Interviewer: The target is arsenate reductase from a Xanthomonadales bacterium: MLTVYGIKQCDTCRKALKWLEAQGIDHRFHDFRVDGLSADLLQNWLGSPYAGKVVNRRSTTWRQLSDEQRQLEGAELVELLLERPTLIKRPVFTRDEIVAIGFKPAELAEL

The starting binder is this nanobody: DVQLQASGGGSVQAGGSLRLSCVASQNISDLQYMGWYRQVPGSQRERVALIVNEEIAYAGSVEGRFTISRDNAKNSIYLQMNNLKPEDSAVYYCRAYLGVAYWGQGTQVTVSS

Backbone model:
Amino acid sequence: MLTVYGIKQCDTCRKALKWLEAQGIDHRFHDFRVDGLSADLLQNWLGSPYAGKVVNRRSTTWRQLSDEQRQLEGAELVELLLERPTLIKRPVFTRDEIVAIGFKPAELAEL
Amino acid sequence: DVQLQASGGGSVQAGGSLRLSCVASQNISDLQYMGWYRQVPGSQRERVALIVNEEIAYAGSVEGRFTISRDNAKNSIYLQMNNLKPEDSAVYYCRAYLGVAYWGQGTQVTVSS
């Protein structure tokens, strides 16, 4: 089962869900604001090969961070992401583990 | 609503040790994170130590000298502060997070030369 994490009002998340429906790919959506966001989930993602892609360094929220905040890792980064989830790059696609971050149809077609 | 009680502050000479305690009103395993913060008059509170599940982080100025720990059975976290310096003098606060932040009352630590 493919799980798509994000925020339902995000344009990229909407595009991803529409594409999955058009491809007939079974999936469920997990909204950070409605369904919650846990420290366990973030720790798993930050400990994965995708750790470097979890933070959206192009976001307005990122540009508002201090230099010290931009260097955070580990527990301190989890603390920041829990408080400011708009820093999380989305959508995140999982099958138990992350299989893709961001909506790129060519990558999703190979799943 | 999470209630936090911090204690263990006091006066000590440089090089000495103190142990701070923070007791939570609910199971700390249900909290998203907990930590210790300190404040010197005229400055903002700074993070000293943070625990998120099994992961711990320290401010660079206290790393190697301070140890955060937790006891789930007592709903408590602790801060063992060794080799204290006058620069460590501050009011120390514990903090918990569960959707929003909750703060304990401060406990004063004073380190004399």

Designer: All structures and outcomes here are computed predictions, and none has been tested by experiment.

Interviewer: Numbering sequentially along each chain, the first variant makes the binder edits Y33W and R95Q. Y33, in CDR1, rests against the target's E79 and L82 and hydrogen-bonds to E83. R95, in CDR3, forms salt bridges with E79 and E83. Does the pair raise predicted binding?

Designer: It doesn't; predicted binding falls far below that of the starting design, which remains our template. No reliable bound structure emerges. Tryptophan lacks tyrosine's hydroxyl and glutamine lacks arginine's charge, so either could weaken the hold on these glutamates.

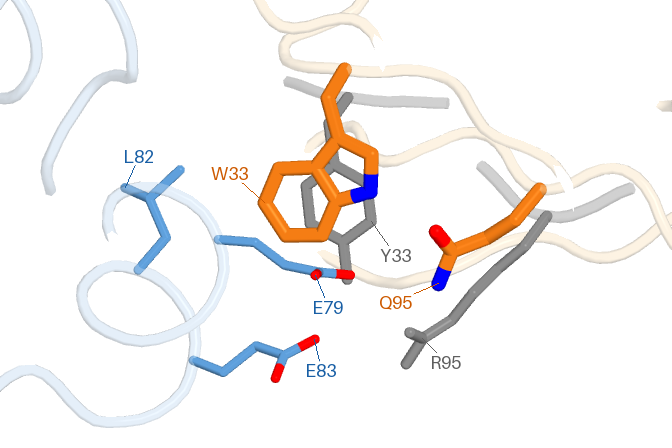
Y33W and R95Q beside the target's E79, L82 and E83, with old side chains gray, new ones orange and target residues blue. Each close-up shows one of several predicted models, with close polar atoms joined by dashes; the description keeps to bonds found in a majority of the models.

Interviewer: Next is L50R, in CDR2. The leucine lies against A75, E76 and E79 on a target helix. Is the variant predicted to bind more tightly or more loosely than the template?

Designer: Far more loosely, and the model cannot place it with confidence. Arginine might seem suited to nearby glutamates, but the binder's R47 already pairs with both. The site probably needs leucine's compact, nonpolar shape.

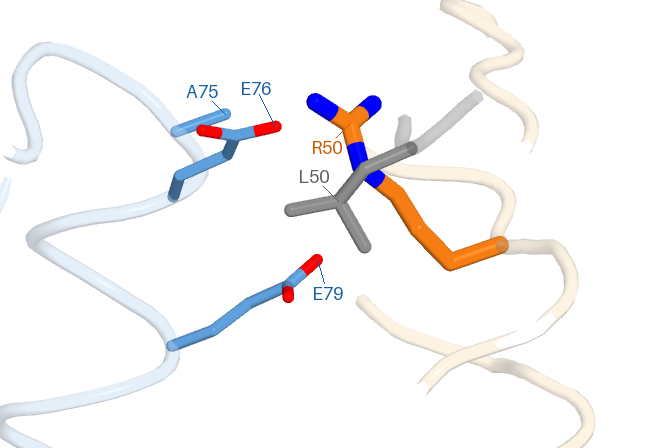
L50R with the target's A75, E76 and E79.

Interviewer: L50M replaces that same leucine with methionine. My claim is that variant and template are predicted to bind about equally. True or false?

Designer: False; the prediction is much worse, with no dependable pose. The contacts don't explain so large a loss from so mild an edit. Perhaps leucine's branched shape matters as well as its hydrophobicity.

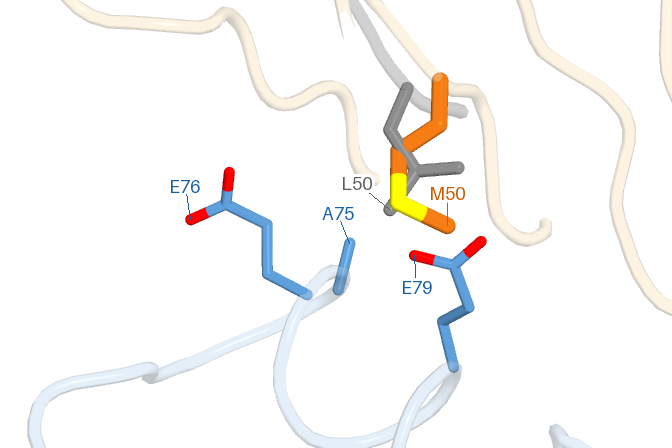
L50M with the target's A75, E76 and E79.

Interviewer: Judge R95I with Y97F, both in CDR3. R95 pairs with the target's E79 and E83, while Y97 leans on L82 and E83. Does predicted binding drop?

Designer: Yes, steeply, and the binder finds no convincing placement. Isoleucine cannot form salt bridges, which makes it the likelier cause, though Y97F also removes a hydroxyl.

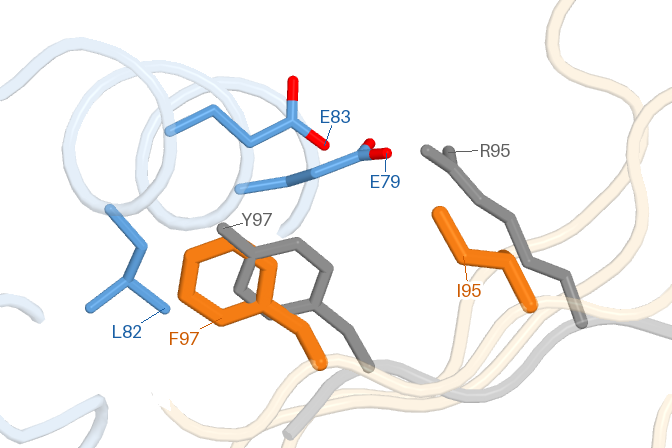
R95I and Y97F near the target's E79, L82 and E83.

Interviewer: In CDR2, E55 hydrogen-bonds to the target's Q43 and the backbone of A75. Say whether E55D raises predicted binding.

Designer: It doesn't; predicted binding is about flat, and the template stays. The shorter aspartate keeps the bond to Q43 and loses the one to A75, suggesting that the latter is dispensable.

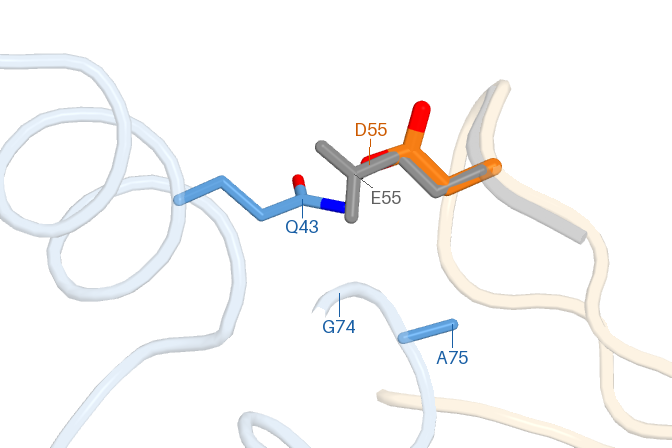
E55D with the target's Q43, G74 and A75.

Interviewer: Now Y33W comes with V52F. Y33 touches the target's E79, L82 and E83. V52, in CDR2, nestles against A75 and V78, and its backbone hydrogen-bonds to Q43. Tighter or looser in the prediction?

Designer: Much looser, without a trustworthy complex. Both edits add bulk against the same helix, so crowding is plausible, but I can't separate their effects.

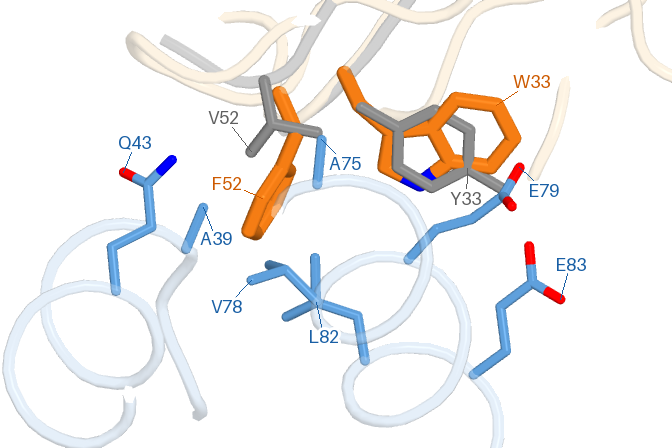
Y33W and V52F laid onto the template's pose, near the target's Q43, A75, V78, E79, L82 and E83.

Interviewer: Take L50H with V52F. The old side chains together cover the target's A75, E76, V78 and E79. True or false: predicted binding matches the template's.

Designer: False; it is far weaker, and the model settles on no clear binding mode. Rigid rings may fit poorly where branched aliphatic side chains lay against the helix. For position 50, that agrees with the earlier variants.

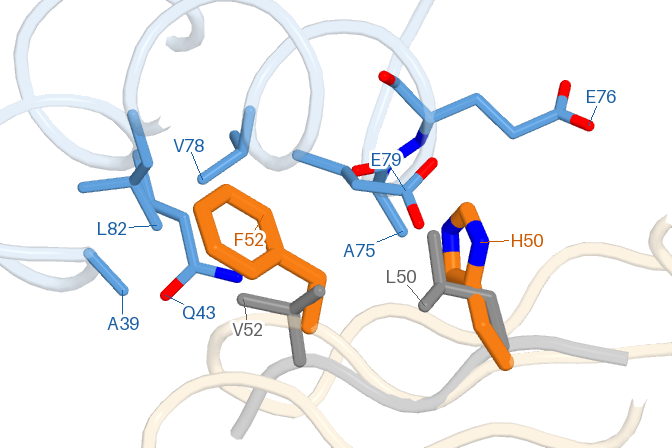
L50H and V52F laid onto the template's pose, near the target's A75, E76, V78 and E79.

Interviewer: Consider Y33R with V52H, replacing the tyrosine by the target's E79, L82 and E83 and the valine by A75 and V78. Does computed binding drop?

Designer: Yes, sharply, leaving the pose uncertain. Arginine could complement the glutamates but gives up the tyrosine ring, while histidine brings a larger, polar group to a nonpolar patch. Either could be responsible.

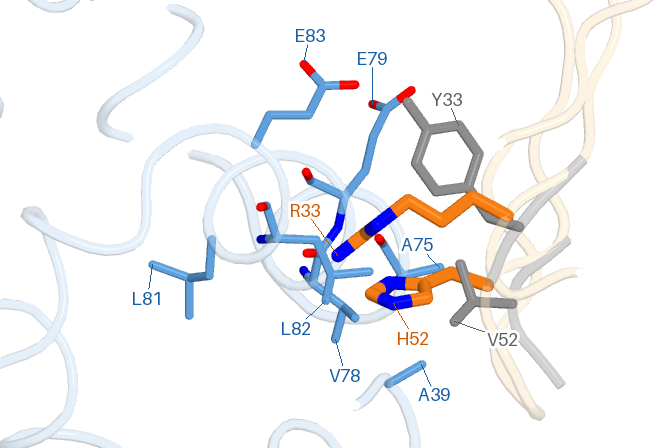
Y33R and V52H laid onto the template's pose, near the target's A75, V78, E79, L82 and E83.

Interviewer: Y33Q alone changes the residue that lies on the target's E79 and L82 and bonds to E83. Does it raise predicted binding?

Designer: It doesn't; it lowers it greatly, and no credible pose remains. This isolates position 33. Glutamine can hydrogen-bond too, so I infer that the site depends on tyrosine's particular combination of a flat ring and a well-placed hydroxyl.

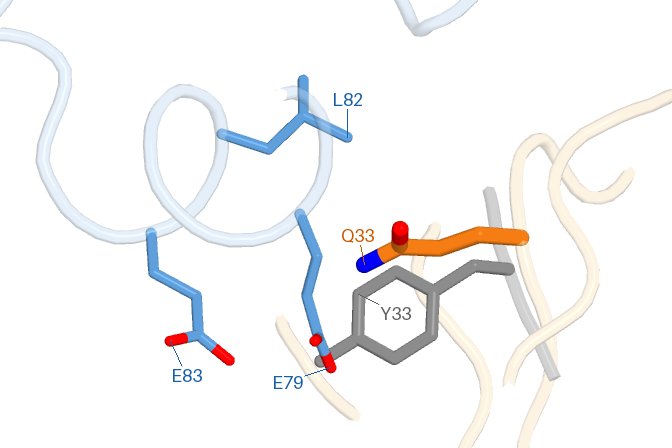
Y33Q with the target's E79, L82 and E83.

Interviewer: What about E55D with R95I? E55 reaches the target's Q43 and A75, and R95 pairs with E79 and E83. Is the modelled binding tighter or looser?

Designer: Far looser, with no reliable docking. E55D alone changes little, so this points to R95I. Losing the positive charge beside those glutamates would fit every variant that replaces R95.

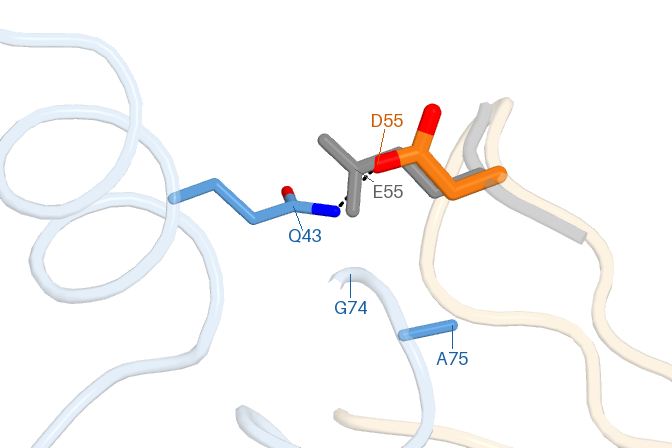
E55D, one edit of this pair, with the target's Q43, G74 and A75.

Interviewer: N53P and A57Q both lie in CDR2. N53 hydrogen-bonds to the target's D40 and Q43 and rests on Q43, while A57 touches E76. I claim predicted binding is about unchanged. True or false?

Designer: False; it is much worse, and the binder's position is unresolved. Proline removes the side-chain amide and constrains the loop, and glutamine needs more room than alanine. Both are plausible causes.

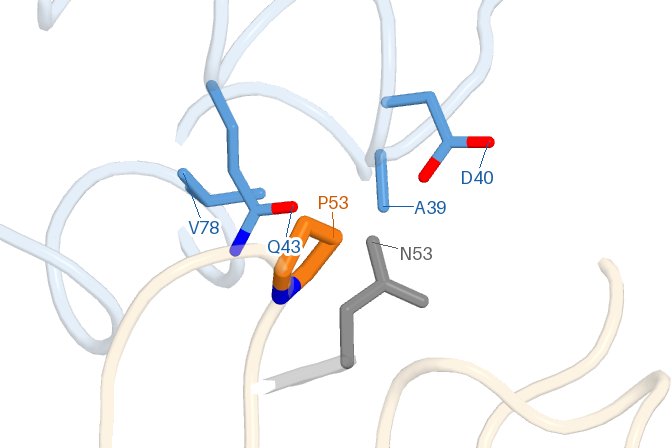
N53P, one edit of this pair, laid onto the template's pose near the target's A39, D40, Q43 and V78.

Interviewer: Judge A57L by itself, at that alanine against the target's E76. Does predicted binding drop?

Designer: Yes, heavily, and the model offers no firm pose. Leucine and glutamine differ in polarity but are both larger than alanine, so limited space is the simplest reading.

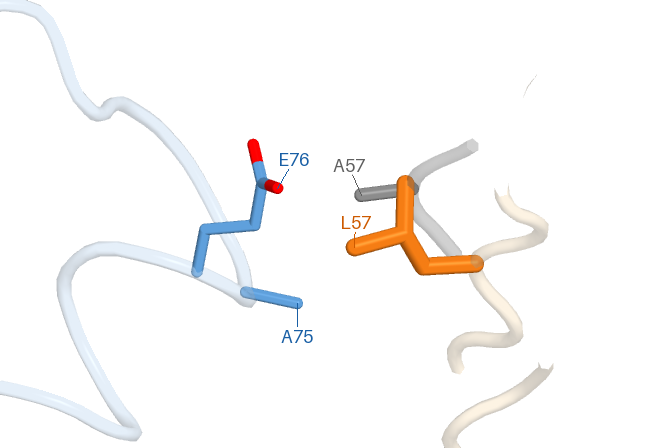
A57L with the target's A75 and E76.

Interviewer: Y33H and N53H replace the tyrosine contacting the target's E79, L82 and E83 and the asparagine bonded to D40 and Q43. Say whether they raise predicted binding.

Designer: They don't; it falls a long way, with no believable complex. Histidine can hydrogen-bond, but it is shorter than tyrosine and bulkier than asparagine, so it may miss the partners at either site.

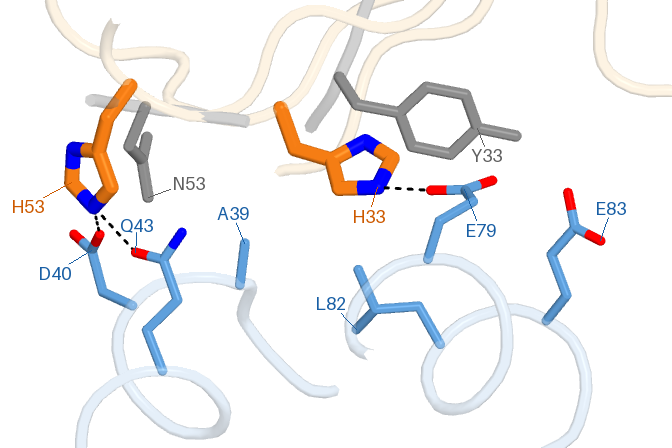
Y33H and N53H near the target's D40, Q43, E79, L82 and E83.

Interviewer: In CDR1, Q32 hydrogen-bonds to the backbone of L37, in a target loop. Is Q32D predicted to bind more tightly or more loosely?

Designer: More tightly, and it becomes the template. D32 gives up L37, sits against S38, A39 and L82, and hydrogen-bonds to the backbone of A39. That residue lies where the loop enters a helix, and exposed backbone NH groups at such places often suit a short carboxylate. This may explain why an acid works on an otherwise acidic surface.

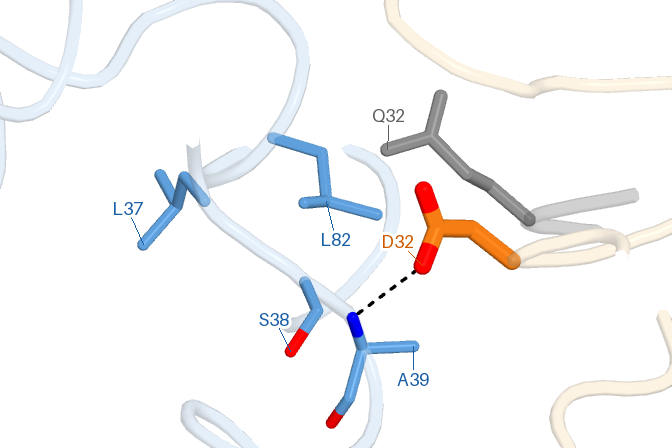
Q32D with the target's L37, S38, A39 and L82.

Interviewer: Next come Y97R and G99R, in CDR3. In this template, Y97 lies against the target's L82 and E83 and hydrogen-bonds to the L82 backbone. G99 has no lasting target contact. True or false: predicted binding stays about equal.

Designer: False; the variant is predicted to bind better, and both edits carry forward. R97 still rests on L82 and gains a salt bridge with E83, while R99 makes no persistent contact. The new charge pair is an appealing explanation, but extra positive charge near an acidic surface could also help, so neither edit gets sole credit.

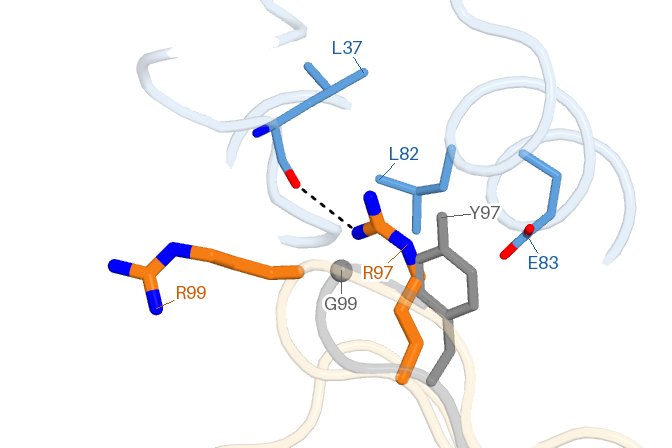
Y97R and G99R with the target's L37, L82 and E83.

Interviewer: Judge M34T with E55D. M34, in CDR1, has no stable contact with the target, and E55 now bonds only to the backbone of the target's A75. Does predicted binding drop?

Designer: No, it climbs, and the template takes both edits. D55 hydrogen-bonds to Q43 instead, and T34 stays off the target. Elsewhere, the binder's Y33 gains packing against E83, while its R47 loses packing against E79. E55D made little difference earlier, so T34 may be adjusting its neighbor Y33, or the aspartate may suit this template better.

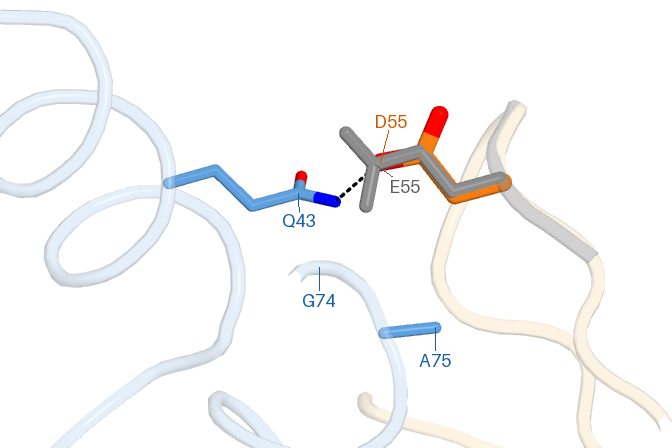
E55D, one edit of this pair, with the target's Q43, G74 and A75.

Interviewer: I28V and L31F change CDR1 residues that don't consistently touch the target. Do they raise predicted binding?

Designer: They do, and both are kept. Neither new side chain holds a target contact, so the contacts don't explain the gain. The pair may help shape the loop that presents D32 and Y33.

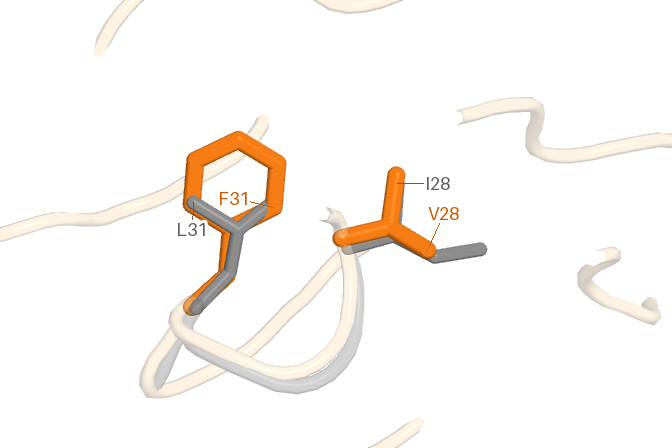
I28V and L31F, with no target residue close enough to be drawn.

Interviewer: Which design is best overall?

Designer: That last variant, which carries I28V, L31F, Q32D, M34T, E55D, Y97R and G99R. It is predicted to bind far better than the start, with a confidently modelled interface in which R97 also hydrogen-bonds to the backbone of the target's L37.

Its sequence is: DVQLQASGGGSVQAGGSLRLSCVASQNVSDFDYTGWYRQVPGSQRERVALIVNEDIAYAGSVEGRFTISRDNAKNSIYLQMNNLKPEDSAVYYCRARLRVAYWGQGTQVTVSS

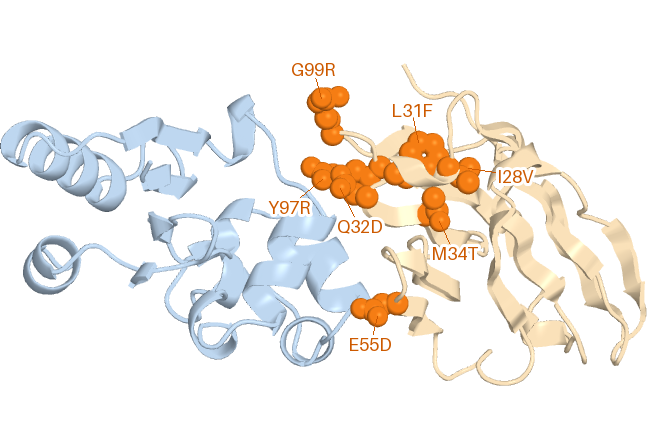
The whole final complex, with the target pale blue, the binder pale orange and side chains that differ from the start as orange spheres.

Interviewer: What does this target want from a binder?

Designer: The predictions favor positive charges and hydrogen-bond donors facing the target helix that bears E76, E79 and E83. The binder supplies R95 and R97 from CDR3, Y33 from CDR1, and R47 and Y37 from the framework, though those last two are never varied. Along the same helix, the predictions favor compact nonpolar side chains: leucine at binder position 50, alanine at 57 and probably valine at 52.

Toward the target's A39, D40 and Q43, they favor short polar residues: the binder's D32 at the A39 backbone, N53 at D40 and Q43, and D55 at Q43, where glutamate also serves. Edits just outside the interface, particularly in CDR1, are worth exploring too.

They argue against replacing Y33 or L50, removing the charge at 95 or enlarging A57. Rings at 52 and 53 are also suspect, though they only appear alongside other edits. Nearby glutamates alone don't justify an arginine, because the side chain must also fit the space.